# Designing a Minibinder Against a RelE/ParE Family Toxin

The target is a type II toxin-antitoxin system toxin of the RelE/ParE family, from Acidaminococcus. Its binding site poses a mixed chemical problem. Apolar residues (L17, L25, P26, V33, I108) lie close to charged ones (E37, R97) and to loops with exposed backbone. A binder has to cover the first, find partners for the second, and fit a surface that is far from flat. Both the complexes and the effects on binding described here come from computation, with modelled interfaces being scored; nothing was measured.

Target sequence: MEEAMREQVRAFAARGLESLEQEDLPDARGNLVLTCEALRDRKGAETCCSREEMEALDRVLRELEAFPKLAANAGDSLLDLEGVRCYGAGRFLIFYRYNSNYGLVTVIRLALDHPEWNGLIRDGKKFH

The starting binder is a 64-residue, three-helix minibinder. Helix 1 supplies most of the modelled contacts, while helices 2 and 3 add a few each.

Starting binder sequence: GMSDKEIEKLAIRYINVAASKAIFEGGPSDEEIPGKVEQLIKTIKEKNLTKKEAYKEAKKIVKQ

Modelled complex:
């Protein structure tokens, strides 16, 4: 069961990446950058989230920029990938990497409405 | 043109984005990233790349 759910999460995180060989430039401001896939995830969320929910997401992204280690490293237990972190905020799961050499947060994907994935935290730590 | 500082910031961001997307295909480790950043900086300056061309080059460099 955990292996099947882990594969589900990995497939989600990778799904858009294969289709984007000639894509628009990623949004790159300050010390946080979103991939083109994450930007599309965010834009998609605007169609079914309230303004208040989107403002809360943006606030969390600013918090991650300031405090990149808020989440446990999910890559070893969730995605089987070094350095990938997953942070939960309301209806969102935020998949990101932190490169300490540059102080740079790269948001890879934003998942909406996947509370079933909260149980994949290695030490039982839950996403918020 | 972009200043040297702007080129450095762009290269850091674009290599990190490309590397993060390549992570599912066995992309570069964090230790390899600074060398790839320097490679992109040199290419941008030598070929006077636009932002779009620089990102295309970043994706190519990450695959090496």
């Amino acid at each position: 069961m955990e292996e099947a759910m882990r594969e589900q999460v990995r497939a989600f995180a990778a799904r858009g990446l294969e289709s984007l060989e000639q894509e628009d430039l990623p949004d790159a401001r300050g010390n946080l950058v979103l991939t083109c896939e994450a930007l599309r995830d965010r834009k998609g969320a605007e169609t079914c989230c309230s303004r208040e929910e989107m403002e809360a997401l943006d606030r969390v992204l600013r918090e991650l920029e300031a405090f990149p280690k808020l989440a446990a490293n999910a890559g070893d237990s969730l995605l089987d990938l070094e350095g990938v972190r997953c942070y939960g905020a309301g209806r969102f799961l935020i998949f990101y990497r932190y490169n300490s050499n540059y102080g740079l947060v790269t948001v890879i994907r934003l998942a909406l409405d996947h509370p079933e994935w909260n149980g994949l935290i290695r030490d039982g730590k839950k996403f918020h | 043109g972009m200043s040297d500082k702007e080129i450095e910031k762009l290269a850091i961001r674009y290599i990190n984005v490309a590397a993060s997307k390549a992570i599912f295909e066995g992309g570069p480790s964090d230790e390899e990233i600074p060398g790839k950043v320097e490679q992109l900086i040199k290419t941008i300056k030598e070929k006077n790349l636009t932002k779009k061309e620089a990102y295309k080059e970043a994706k190519k460099i990450v695959k090496q």

## The far end of helix 3

The first mutant carries K59Y. K59 sits late in helix 3 and only grazes the target's L20, E21 and E23. The mutant is superior by the score and becomes the current lead. Y59 makes just a light touch on the target's L17, so the contacts are too thin to explain the gain.

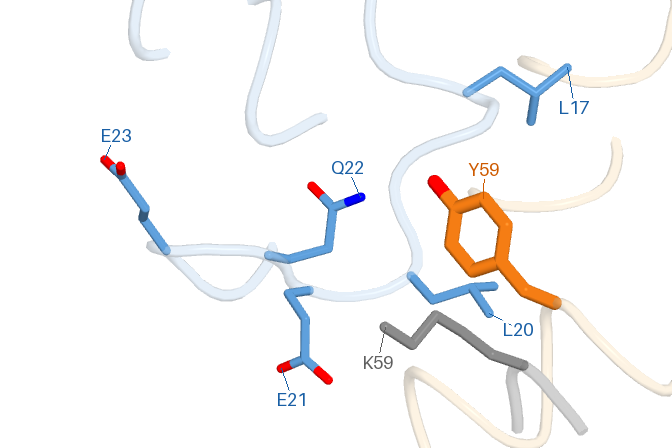
Close-up of K59Y, with the old side chain in gray, the new one in orange, and the target's L17, L20, E21, Q22 and E23 in blue. In every panel, a dashed line is a polar contact in that particular model; a bond that most other predictions lack is treated as absent in the text.

## The middle of helix 1 and the loop after it

The next mutant combines R13V and K21R, both in helix 1. R13 lies against the target's A28 and hydrogen-bonds to the backbone of G30. K21 covers L17 and T35 and forms a salt bridge with E37. The pair is more likely to bind, by the model, and is carried forward. V13 keeps the A28 contact without the hydrogen bond, while R21 holds its old contacts and adds a salt bridge with the target's E23. Extra charge pairing at position 21 may help, but the two mutations came together and the credit cannot be divided.

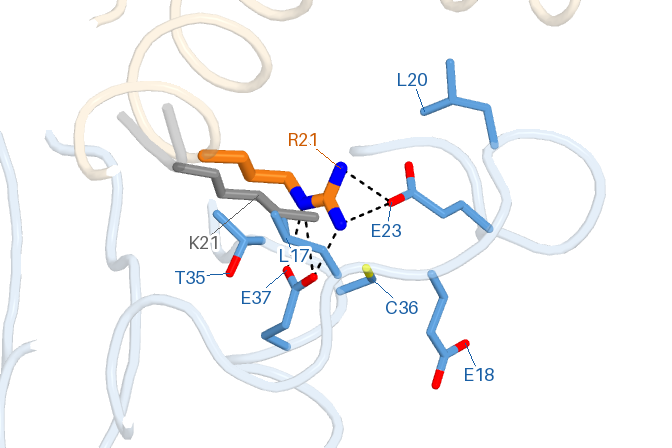
Close-up of K21R, with the target's L17, E18, L20, E23, T35, C36 and E37.

Another mutant pairs R21A with I23L. R21 now bridges E23 and E37, and I23, near the end of helix 1, rests against the target's V84 and R97. This mutant underperforms in silico, and the lead stands. A21 reaches only L17, and L23 keeps R97 but loses V84. Losing the positive charge beside two glutamates is a likely cost, though I23L may contribute.

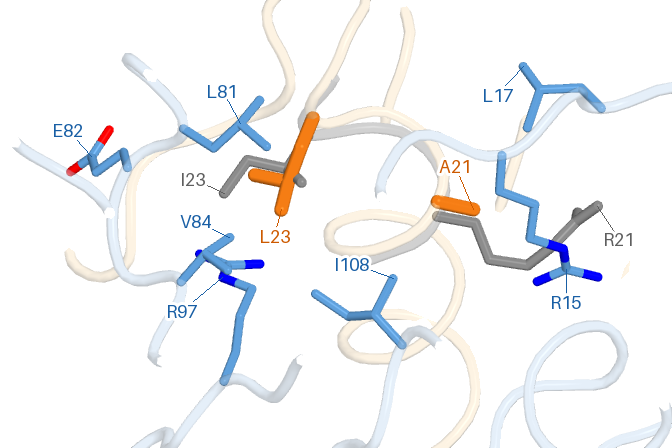
Close-up of R21A and I23L, with the target's R15, L17, L81, E82, V84, R97 and I108.

Now take F24Y with I33W. F24, in the loop after helix 1, nestles among the target's A13, A14, L81 and V84. I33, in helix 2, just brushes R97, N99 and Y102. The double mutant scores far below the lead and is dropped. Yet Y24 gains a hydrogen bond to the backbone of A13, and W33 lies firmly against R97, N99 and Y102. The added contacts do not explain the drop; they show that more contact is not always a better predicted interface.

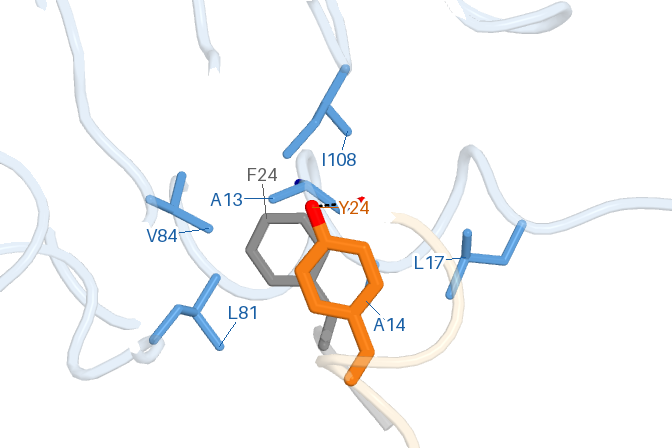
Close-up of F24Y, with the target's A13, A14, L17, L81, V84 and I108.

R21N returns to the arginine that covers L17, T35 and E37 and bridges E23 and E37. The mutation is predicted to impair binding, so arginine stays. N21 still meets L17 and hydrogen-bonds to the backbone of the target's S19, but both salt bridges are gone. A short neutral side chain probably cannot replace a long charged one here.

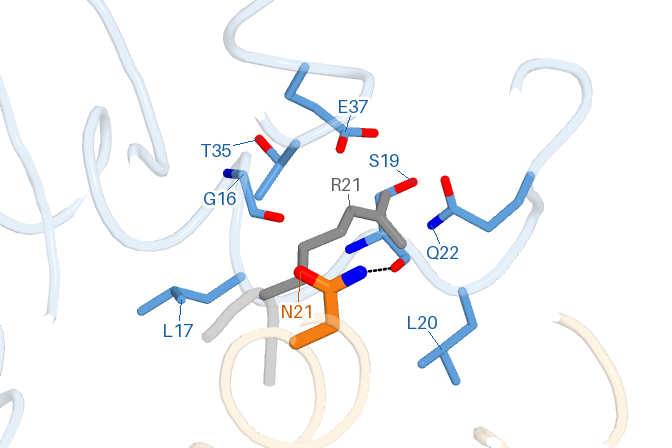
Close-up of R21N, with the target's G16, L17, S19, L20, Q22, T35 and E37.

The pair R21K and F24L changes the same arginine and the loop phenylalanine, which touches A13, A14, L81 and V84. By the score this mutant is level with the lead, which is kept. K21 preserves both salt bridges and adds a hydrogen bond to the backbone of the target's E18, but no longer covers L17. L24 retains only A14 and L81. The preserved charge may help to hold the score steady.

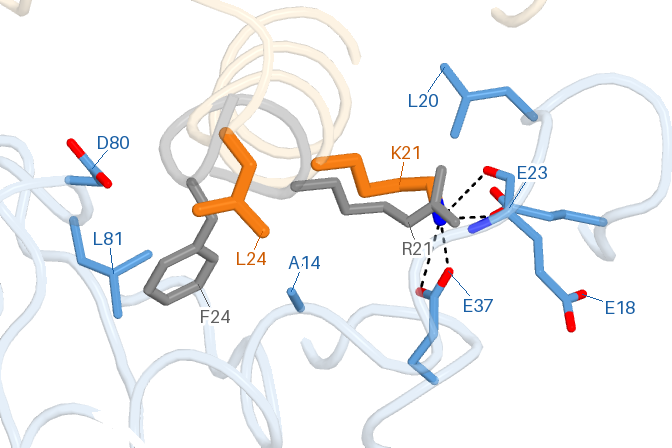
Close-up of R21K and F24L, with the target's A14, E18, L20, E23, E37, D80 and L81.

## The start of helix 1

K9D reverses a charge near the start of helix 1, where K9 hydrogen-bonds to the backbone of the target's G30. The model sees practically no change in binding, and the lead remains as it is. D9 has no lasting contact with the target. The lost hydrogen bond was perhaps worth little in this version of the interface.

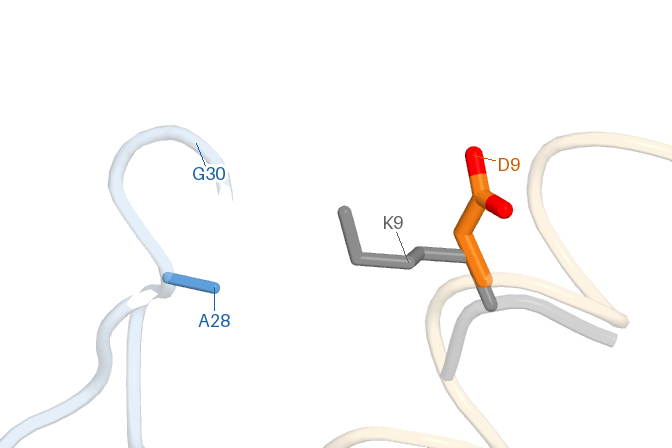
Close-up of K9D, with the target's A28 and G30.

## Helix 3 over the target's loops

K56Y alters a helix 3 residue that merely skims the target's E21. The mutant ties with the lead and is not adopted. Y56 makes no steady contact, which fits a position at the margin of the interface.

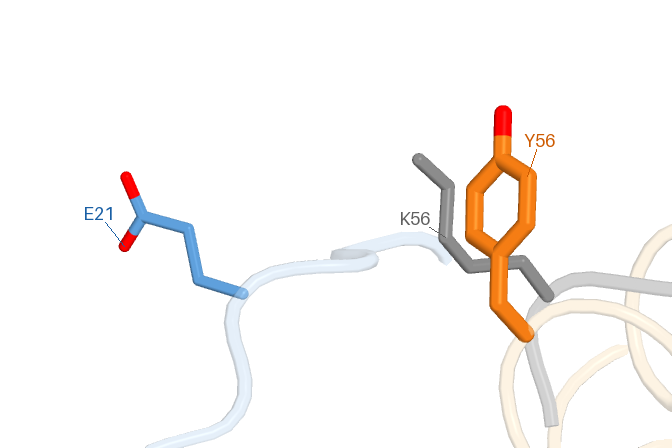
Close-up of K56Y, with the target's E21.

One position earlier, Y55K replaces a tyrosine that covers the target's E23, L25 and P26 and hydrogen-bonds to E23. The mutant is far less likely to bind, by the model, and is rejected. K55 touches L20 instead, and the binder's Y14 and V17 both lose P26. Lysine probably cannot stand in for an aromatic ring over this apolar loop.

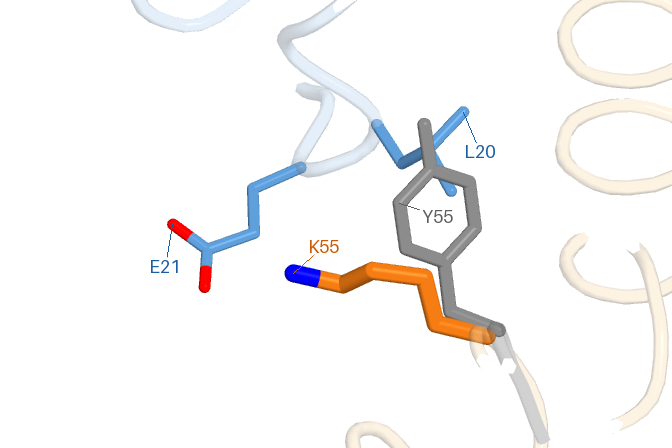
Close-up of Y55K, with the old binder laid onto the new pose and the target's L20 and E21 shown.

Y59E revisits the end of helix 3, where the lead's Y59 now rests on the target's L20. The mutant outperforms the lead in silico and takes its place. This is surprising on charge alone, because E21 and E23 are nearby. E59 only grazes Q22, R21 loses its salt bridge with E23, and Y55 loses its hydrogen bond to the same residue. The contacts do not account for the improvement.

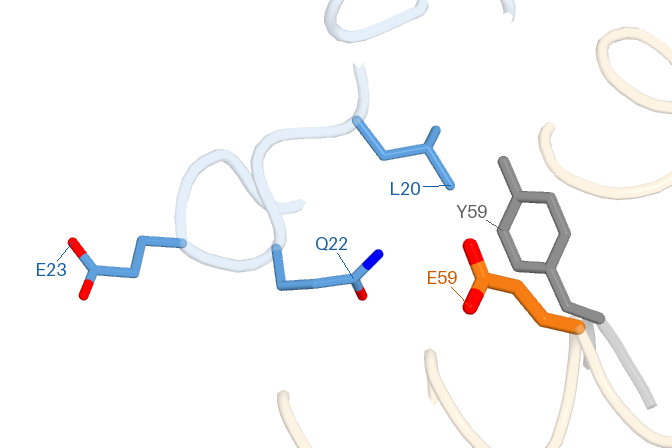
Close-up of Y59E, with the target's L20, Q22 and E23.

## Two helices facing the loop and E37

Y14V and R21Y are tested together in helix 1. Y14 sits against the target's P26; R21 covers L17, T35 and E37 and keeps its salt bridge with E37. The double mutant is inferior by a wide margin, and the lead is unchanged. V14 has no steady contact, while Y21 covers the same three residues without the salt bridge. Lost aromatic cover and lost charge pairing are both plausible causes, and this mutant cannot separate them.

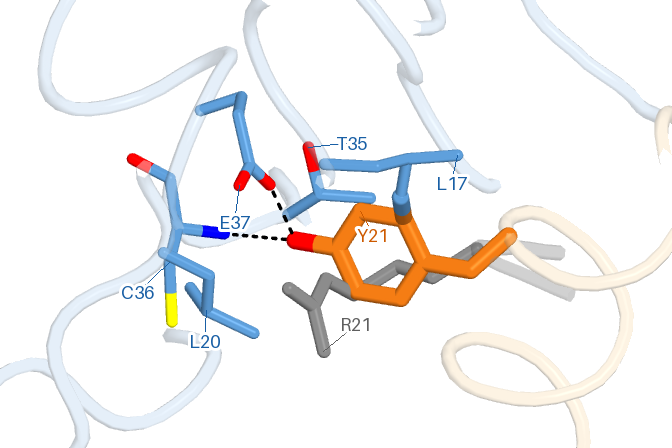
Close-up of R21Y, with the target's L17, L20, T35, C36 and E37.

K51E lies in helix 3, where K51 makes a slight contact with the target's L25. The mutation is predicted to improve binding, and it joins the lead. E51 touches L25 just as lightly. Elsewhere, K9 gains A28 and a hydrogen bond to N31, and V13 gains L104, while V37 loses Y102. Nothing at position 51 itself explains the result.

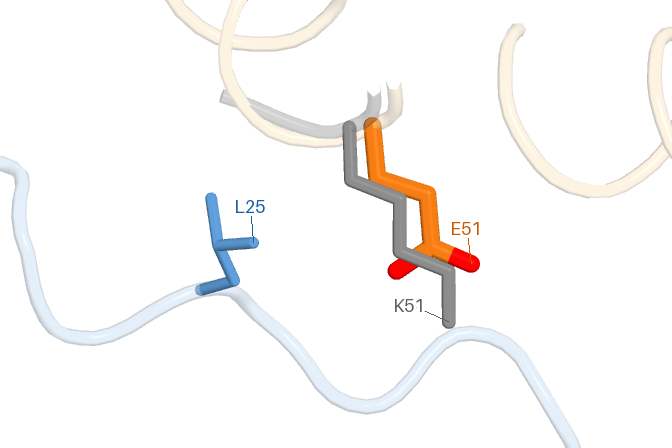
Close-up of K51E, with the target's L25.

## Helix 1 across T35, E37 and the strands

R21Q tests the arginine in the new lead, where it covers L17, T35, C36 and E37 and bridges E37. The mutant scores below the lead and is set aside. Q21 keeps T35 and hydrogen-bonds to the backbone of C36, but it loses L17 and the salt bridge. Polarity without charge seems a poor match for E37.

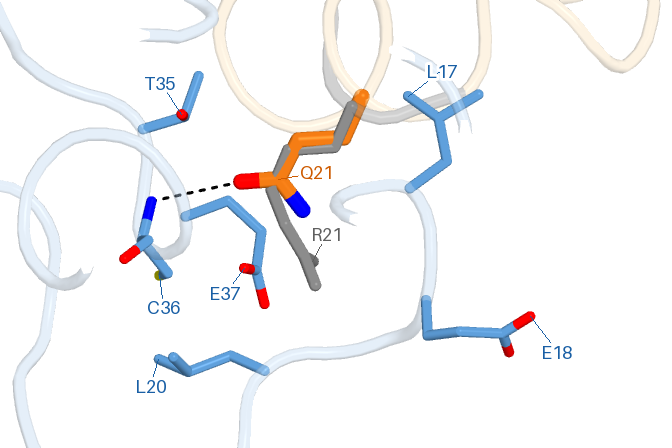
Close-up of R21Q, with the target's L17, E18, L20, T35, C36 and E37.

I12L makes a subtle change in helix 1, where I12 rests on the target's Y102. The model rates the mutant less likely to bind, and isoleucine is retained. L12 still meets Y102, but the neighboring V13 loses L104. The two side chains are equal in size and differ in branching, so shape may matter here.

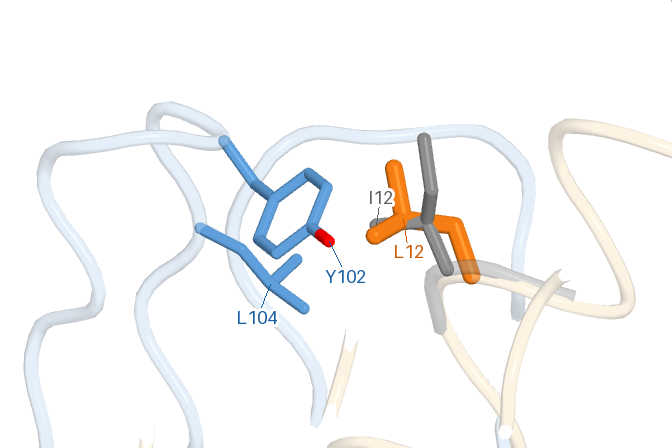
Close-up of I12L, with the target's Y102 and L104.

R21K isolates the arginine-to-lysine change, starting from the same contacts with L17, T35, C36 and E37. It is inferior by the score, and the lead holds. K21 keeps T35, E37 and the salt bridge but loses L17 and C36. Since the charge is unchanged, arginine's larger head group may provide useful extra cover.

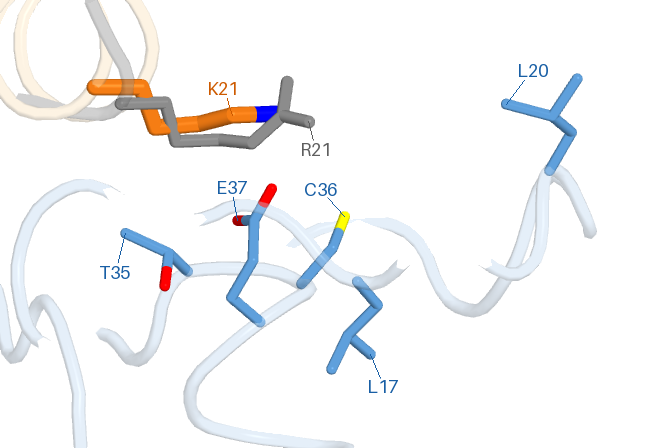
Close-up of R21K, with the target's L17, L20, T35, C36 and E37.

A19W puts a large aromatic where a small helix 1 alanine just reaches the target's R97. The mutant falls far below the lead and is discarded. W19 covers R97 and N99, and its backbone hydrogen-bonds to R97, yet K9 loses A28 and N31, and V13 loses L104. The bulk of tryptophan may disturb the fit around it.

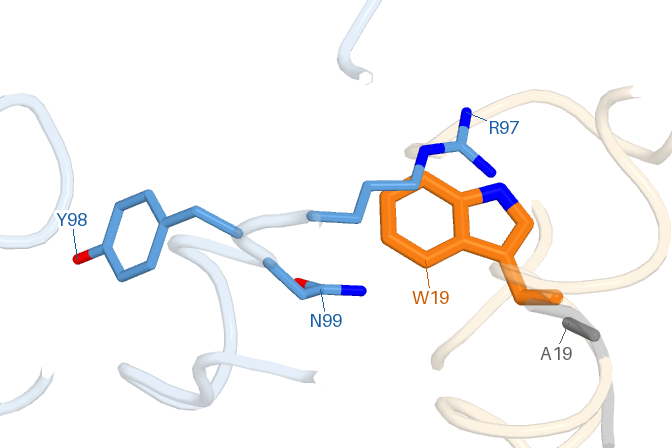
Close-up of A19W, with the target's R97, Y98 and N99.

## The assembled interface

The overall best design is the K51E mutant, which carries R13V, K21R, K51E and K59E relative to the start. It scores far above the starting binder, and its interface is modelled with confidence.

Final binder sequence: GMSDKEIEKLAIVYINVAASRAIFEGGPSDEEIPGKVEQLIKTIKEKNLTEKEAYKEAEKIVKQ

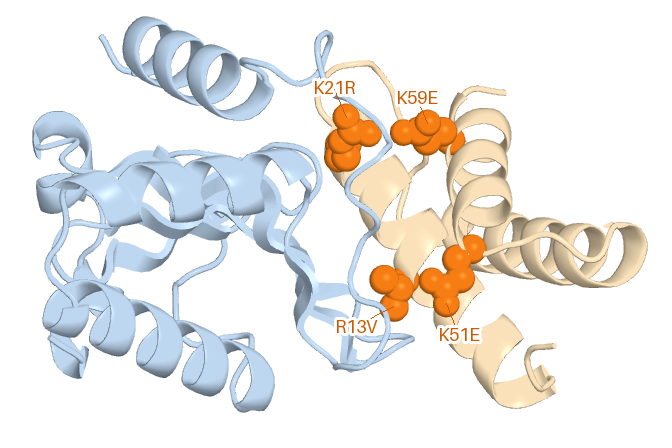
The whole final complex, with the target in pale blue, the binder in pale orange, and the side chains that differ from the start as orange spheres.

## What this target wants from a binder

The predictions favor a long, positively charged side chain at position 21, facing the target's E37, with arginine the best choice. Asparagine, glutamine and lysine each score lower when tested alone; lysine draws level only alongside F24L in an earlier lead. Alanine and tyrosine also fail there, but in double mutants.

Position 55 favors an aromatic over the target's L25 and P26, and lysine is a poor substitute. Y14 adds cover on P26, though its value was never isolated. Position 12 favors isoleucine against Y102, and position 19 favors a small residue over tryptophan.

On helix 3, glutamate is preferred to lysine at 51, and to tyrosine at 59, which had itself outscored lysine. The contacts do not say why, so these are observations rather than rules. Positions 9 and 56 tolerated change, although K9 was tested before it gained its additional contacts.

Valine at 13 arrived with K21R, so its own merit remains open. N16, V17, S20 and D30 appear to anchor the strands and R97 in the final model, but they were never mutated. The mutations to avoid, by these predictions, are those that remove the charge facing E37, strip the aromatic from L25 and P26, or force bulk in beside R97.